# Mutating an antibody against a DUF2024 domain-containing protein

The target is a DUF2024 domain-containing protein from Alteromonadales: MQIHIYDTHVHTASGQYIHFDVLVNSDNVNQVDRYAKQYLASLGIQIDSIKQSRCNFCHSEAANPEVQNNITNHGHSIIRL

The starting antibody Fv, with VH and VL each numbered sequentially: VH: QVQLQESGPGLVKPSETLSLTCTVSGFFSFLYGYHWVRQAPGKGLEWLGVIYLSGSTNYNTPFTSRLTISVDTSKNQFSLKLSSVTAADTAVYYCARAVHFPLDHWGQGTLVTVSS VL: EIVLTQSPDFQSVTPKEKVTITCRASQSVDFFLHWYQQKPDQSPKLLIKHASILESGIPSRFSGSGSGTDFTLTINSLEAEDAATYYCQQSYESPSTFGQGTKLEIK

Modelled complex:
């Protein structure tokens, strides 16, 4: 399974920095922003607390088994950095 | 701990190909980009390019016709070839690693002199 | 490509003084600006990532600030070991580029 890695950086008003990758297959590249927001919500970070953010395509790779399972089951995988 | 070590010939003749290898001890992963950076004597740093374990590359614009970066995952190595070298390619060559940027781990550097 | 211009090119400084080095980008790089220290005959060393985040193991006398086009590296109470060349780097877009460097010497 080929995956596409999206490098995501978030700075909050309180001074937190959150750095994570959103990993998707080709079918879900249009969902990356939604997946990033879901992950931030899971950390208790409200959208209105975000001062700056950026999410860009980095590169493509072959999925390892764990990432493949996450994409099959949830449409994406997250790696916090 | 991860460590990076450059190796290759320190002297290359003009018009020939400069060839270097970086050996990575420790974690060698699809998460990291593996980079080459050079520094001409008395000059600043110049980013050359990056490779990922898939073989995907991105090269600095003036080098796109002369530069090849490759990876050998079985040896935990990535390599640089720079063709048609001139005296302007004399530099210390560094290999480096990053998740994305910045470059958080650097090799010690190796001087390559281009001379007749 | 994005050009980074550092100021000053060179500065001779007294120990214990506050030192400020600037980096100006030709277009916005948001917070994707990093600072490196290079001592003579050594590899560059990461100091500050993403404009203001101190790398682990770096002394707290180093700090970074700025966003967009204007960035500052500050050294509070300079020490003799801080004599080095300092580089900024942008990672906002490919190709990644470095500033021309700022050399600090101790008086």

Every structure here, and every rise, fall or lack of change in binding, is a computational estimate rather than a measurement.

## 1. VH L53→N / VL I53→W

Is this design expected to keep, gain or lose binding? It is likely to keep it. VH N53 makes the same backbone hydrogen bond to target E61 as the leucine, and VL W53 rests against target Y17 as the isoleucine does. VH F30 also picks up target I79, without a net benefit. The starting antibody remains the template, the best design so far and the basis for the next.

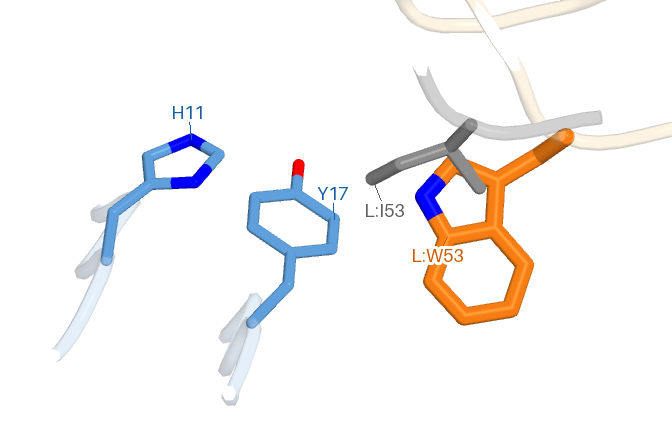
VL I53→W beside target H11 and Y17, with the old side chain gray, the new one orange and target residues blue. Here and below, any dashes link polar atoms that lie close in one sampled model; a bond that most other predictions lack is treated as absent in the text.

## 2. VL F31→T

Suppose we introduce VL F31→T: what happens to binding? Predicted binding decreases. The phenylalanine lies against target H11 and Q52, and a short threonine probably cannot cover that surface, although the model is too uncertain to show its contacts. The template stays.

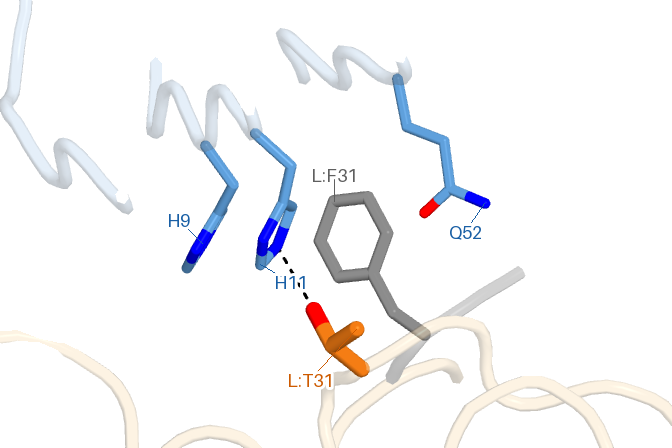
VL F31→T near target H9, H11 and Q52.

## 3. VH H100→Y / VL F31→H

Does this pair improve affinity? No, predicted affinity drops sharply, and no reliable binding arrangement emerges. In the template, VH H100 nestles against target D7, D21 and C58 and hydrogen-bonds to D21. A longer tyrosine may not fit there, but the ring facing target H11 and Q52 changes too, so the blame cannot be assigned. Neither mutation is kept.

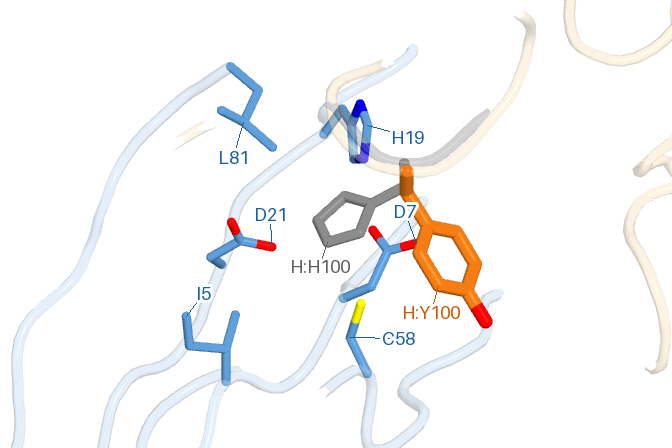
VH H100→Y laid onto the template's pose, near target D7, D21 and C58.

## 4. VH S54→K / VH H100→Y

Should we expect these mutations to preserve, strengthen or weaken binding? They are likely to weaken it greatly. VH S54 hydrogen-bonds to the backbone of target S60 and sits against E61, with a backbone hydrogen bond there too. Lysine may be too long for such close quarters, though the new contacts are uncertain. A second large loss with VH Y100 casts suspicion on the tyrosine without isolating it. The template stands.

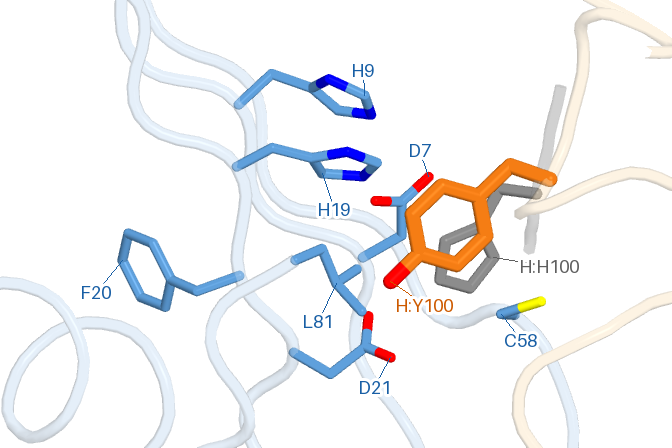
VH H100→Y overlaid on the template's pose, among target D7, H19, D21 and C58.

## 5. VH F30→Y

What happens to binding with VH F30→Y? Predicted binding falls steeply, and the antibody can no longer be placed with confidence. The phenylalanine packs against target I5 and E61. Tyrosine adds only a hydroxyl, which suggests that this spot lacks either room for it or a partner to repay its loss of water. The template keeps phenylalanine.

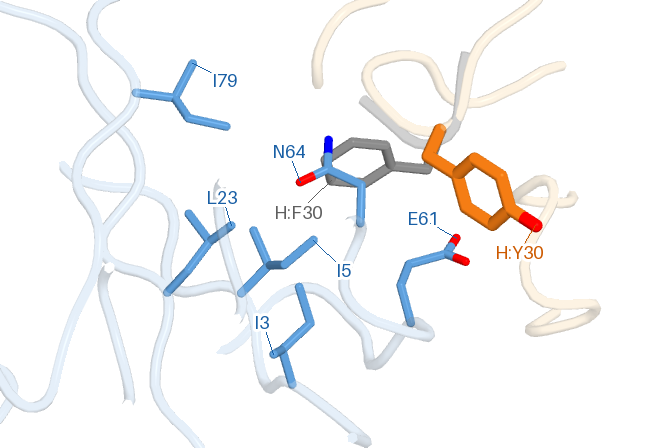
VH F30→Y placed on the template's pose, near target I5, L23, E61 and N64.

## 6. VH V99→W / VL F31→T

Is affinity higher with this combination? No, it is predicted to be much lower. VH V99 touches target L81, and a broad tryptophan might crowd the site, but there is no dependable structure to check. VL F31→T, which removes the ring from target H11 and Q52, is already unfavorable alone, so tryptophan's share is unclear. Both are set aside.

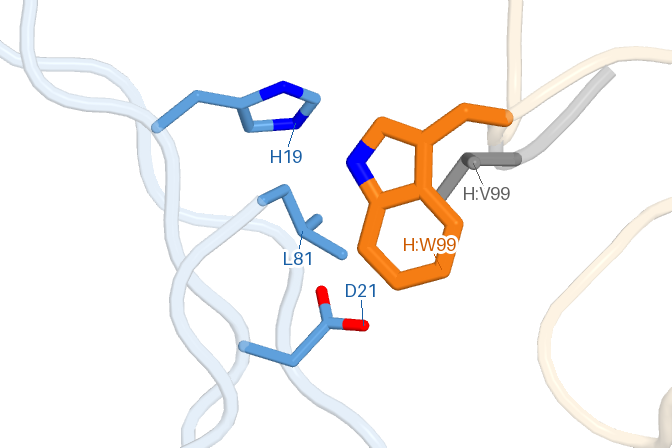
VH V99→W superimposed on the template's pose, beside target H19, D21 and L81.

## 7. VH V99→R / VL F31→H

Will this design keep, gain or lose binding? It is likely to gain, and it becomes the template. Where valine only touches target L81, VH R99 keeps that contact, forms a salt bridge with D21 and hydrogen-bonds to the backbones of I79 and R80. Arginine suits such a site, with a hydrocarbon stem for packing and a positive tip rich in hydrogen-bond donors. VL H31 still meets target H11 but gives up Q52. The arginine is the more plausible source of the gain, though the mutations arrive together.

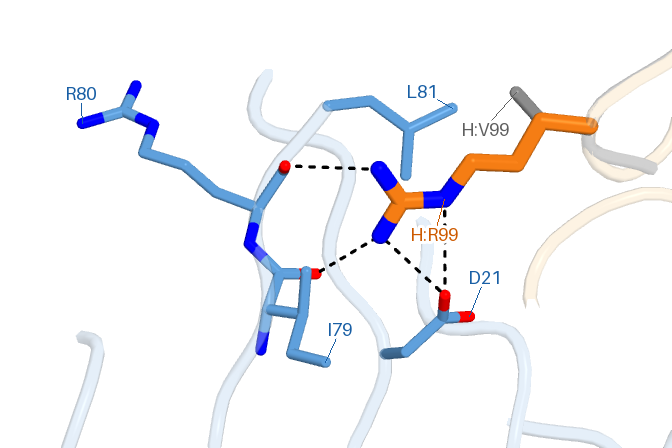
VH V99→R with target D21, I79, R80 and L81.

## 8. VH L31→V / VL I53→A

If we shorten these two side chains, what happens to binding? It is predicted to decrease greatly. VH L31 leans on target I79, and VL I53 on target Y17. The smaller replacements probably withdraw hydrophobic surface, but their positions are uncertain, and either could account for most of the loss. The template is unchanged.

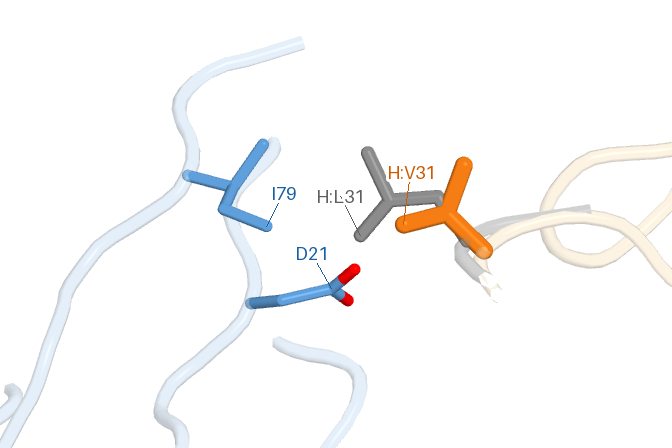
VH L31→V near target D21 and I79.

## 9. VH Y52→N / VH L53→V

Do these neighboring mutations improve affinity? No, computed affinity drops a long way, leaving no trustworthy model of the complex. VH Y52 covers target C58 and H59, whereas VH L53 only grazes E61 in this template. Losing the aromatic ring is therefore the likelier cause. Neither mutation goes forward.

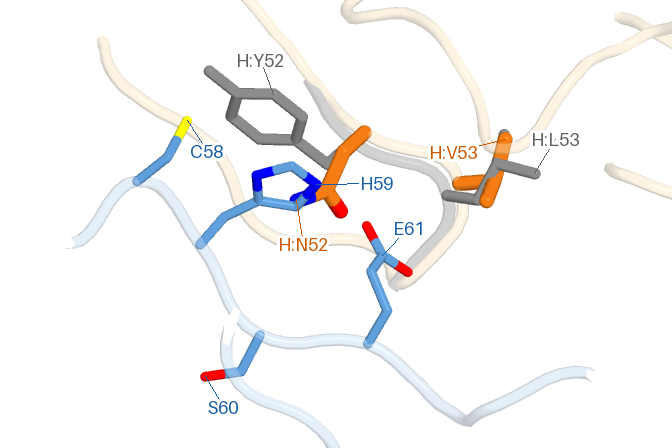
VH Y52→N / VH L53→V laid onto the template's pose, alongside target C58, H59, S60 and E61.

## 10. VH Y52→K

Is binding expected to hold, rise or fall with VH Y52→K? It is likely to fall sharply, so tyrosine stays. Lysine's contacts cannot be read reliably, but this single mutation shows that the position matters by itself. Like asparagine, lysine lacks the broad, flat face that seems to suit target C58 and H59.

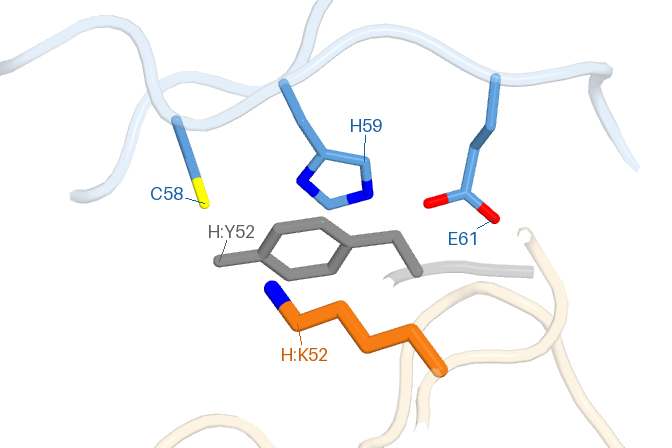
VH Y52→K beside target C58, H59 and E61.

## 11. VH R99→H

Suppose we make VH R99→H: how does binding respond? Predicted binding decreases. Histidine still touches target L81, but a hydrogen bond replaces the salt bridge to D21, and the bonds to the I79 and R80 backbones disappear. This supports the idea that arginine's reach and charge matter, and it remains in the template.

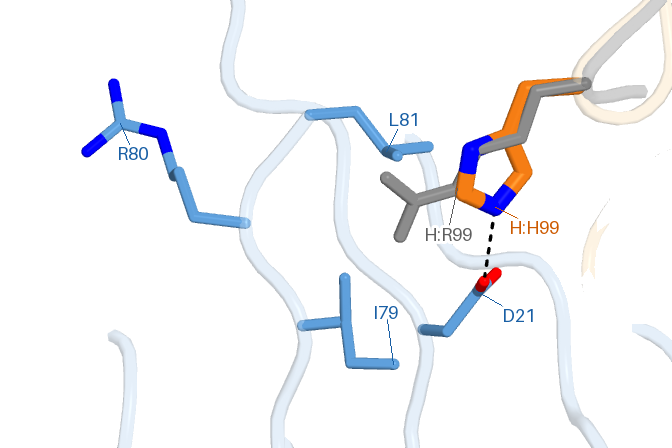
VH R99→H among target D21, I79, R80 and L81.

## 12. VH L53→N

Does VH L53→N alone improve affinity? Yes, predicted affinity improves, and this becomes the template. Asparagine turns a glancing contact with target E61 into a backbone hydrogen bond, perhaps by helping the loop settle. In design 1, the same mutation brings no net gain, but there leucine already makes that bond and a VL mutation comes along too. A mutation's value can depend on its setting.

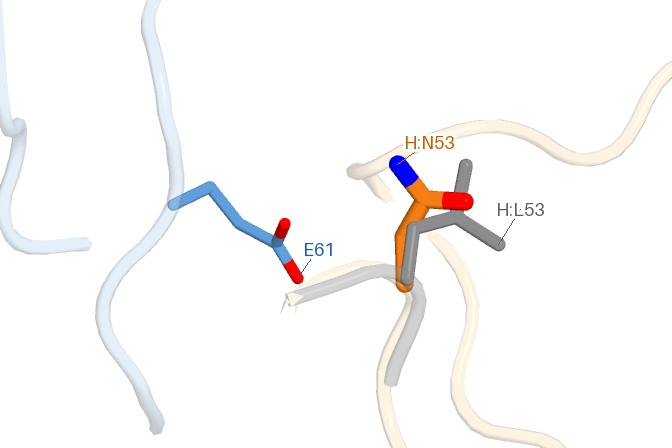
VH L53→N next to target E61.

## 13. VH L31→M / VH R99→L

Would this pair keep, gain or lose binding? It is likely to lose a great deal, and the bound arrangement becomes uncertain. Leucine cannot reproduce arginine's salt bridge to target D21 or its hydrogen bonds to the target backbone. Methionine may also disturb the fit of VH L31 against target I79, though the effects cannot be separated. Both are discarded.

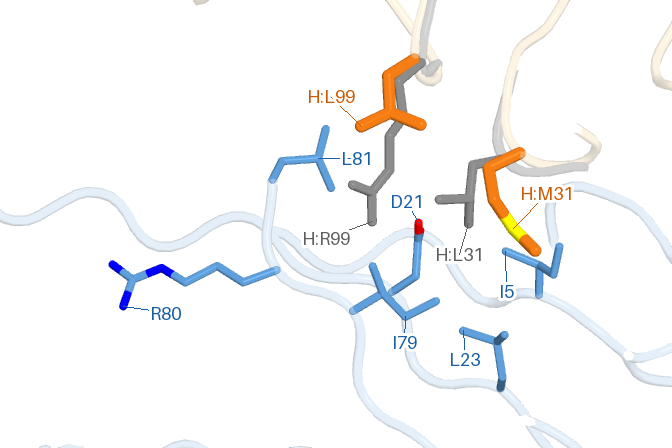
VH L31→M / VH R99→L overlaid on the template's pose, near target D21, I79, R80 and L81.

## 14. VH H100→R

What happens to binding if we introduce VH H100→R? Predicted binding decreases sharply. The new arginine keeps target D7 and C58, reaches H19 and replaces histidine's hydrogen bond to D21 with a salt bridge. Meanwhile, VH R99 loses its own bridge to D21 and its bond to the I79 backbone. VH F30 gains contact with target I79 but loses a backbone hydrogen bond to H59. The arginines appear to compete for one carboxylate, so an attractive new contact comes at its neighbors' expense. The template retains histidine.

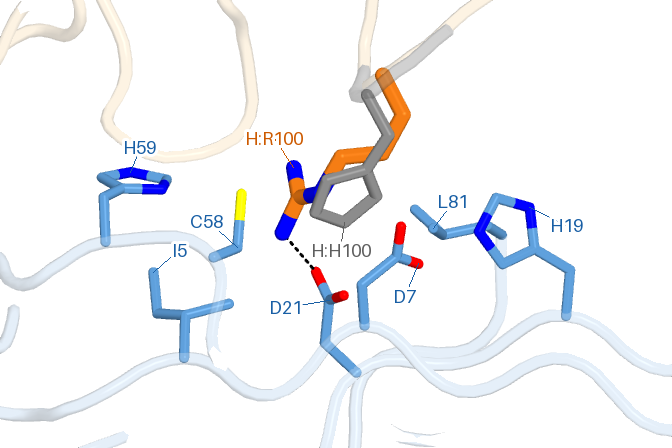
VH H100→R among target D7, H19, D21 and C58.

## 15. VH N53→R / VL Y92→E

Do these two charges improve affinity? No, predicted affinity is about steady, and the template stays. VH R53 preserves the backbone hydrogen bond to target E61. VL E92 forms a salt bridge with target R54 in place of tyrosine's packing and backbone hydrogen bond, which may be a roughly even trade.

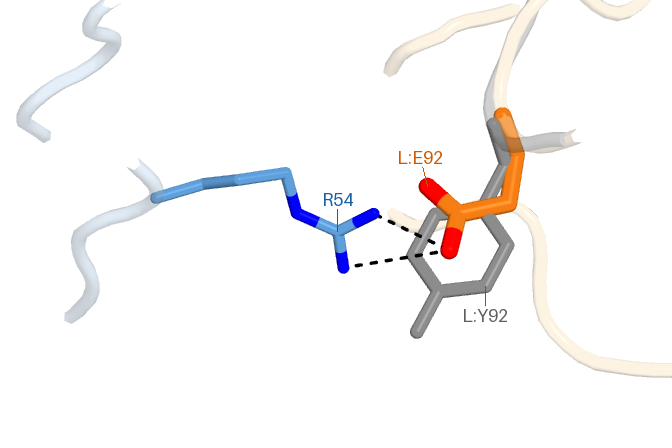
VL Y92→E beside target R54.

## 16. VL D30→E / VL F32→L

Is this design expected to keep, gain or lose binding? It is likely to gain, and both mutations join the template. VL E30 touches target Q52 without aspartate's hydrogen bond, while VL L32 packs against target H9 and R54 as phenylalanine does. VL H50 also loses a hydrogen bond to target Y17. These contacts do not explain the improvement, and neither mutation can take the credit alone.

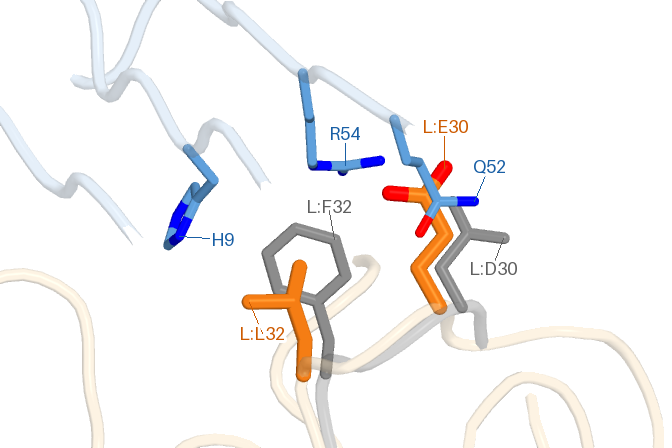
VL D30→E / VL F32→L with target H9, Q52 and R54.

## The resulting antibody

Design 16 is the best overall: VH: QVQLQESGPGLVKPSETLSLTCTVSGFFSFLYGYHWVRQAPGKGLEWLGVIYNSGSTNYNTPFTSRLTISVDTSKNQFSLKLSSVTAADTAVYYCARARHFPLDHWGQGTLVTVSS VL: EIVLTQSPDFQSVTPKEKVTITCRASQSVEHLLHWYQQKPDQSPKLLIKHASILESGIPSRFSGSGSGTDFTLTINSLEAEDAATYYCQQSYESPSTFGQGTKLEIK

It carries VH L53→N / VH V99→R / VL D30→E / VL F31→H / VL F32→L. Its interface is modelled with confidence, and it is predicted to bind far better than the starting antibody.

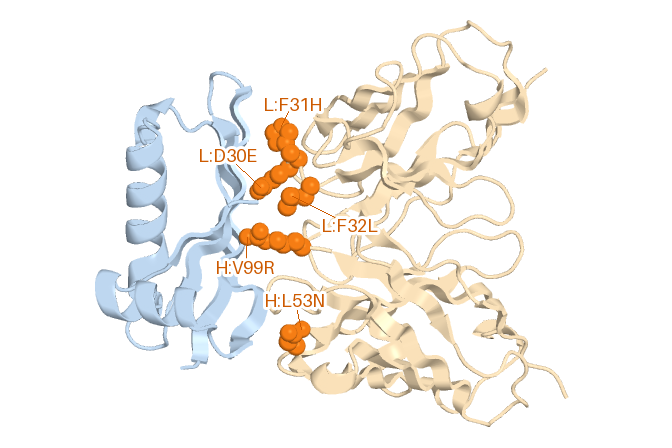
The whole final complex, with the target pale blue, the antibody pale orange and side chains that differ from the start as orange spheres.

## What this target wants from a binder

The predictions favor an arginine and a histidine around target D21. VH R99 supplies the salt bridge and reaches the backbone of target I79 and R80, while the compact VH H100 hydrogen-bonds to D21 and fits against D7 and C58.

Around them, the models favor phenylalanine at VH 30, against target I5, L23, E61 and N64, and tyrosine at VH 52, over target C58 and H59. VH N53 and the small VH S54 hold the target's S60 and E61 stretch through backbone hydrogen bonds. Hydrophobic VH L31 and VL I53 cover target I79 and Y17 respectively, although they and VH S54 are only tested in paired mutations.

VL appears more accommodating. The predictions favor a ring at VL 31 facing target H11, flanked by VL E30 and L32 as a pair, while VL Y92 meets target R54. Tryptophan at VL 53 and glutamate at VL 92 are tolerated in the combinations tried.

The predictions argue against a hydroxyl on VH F30, lysine at VH 52, histidine in place of VH R99, a second arginine at VH 100 and threonine at VL 31. Tyrosine at VH 100 is also suspect. They favor a new salt bridge where it adds to the existing contacts without displacing them.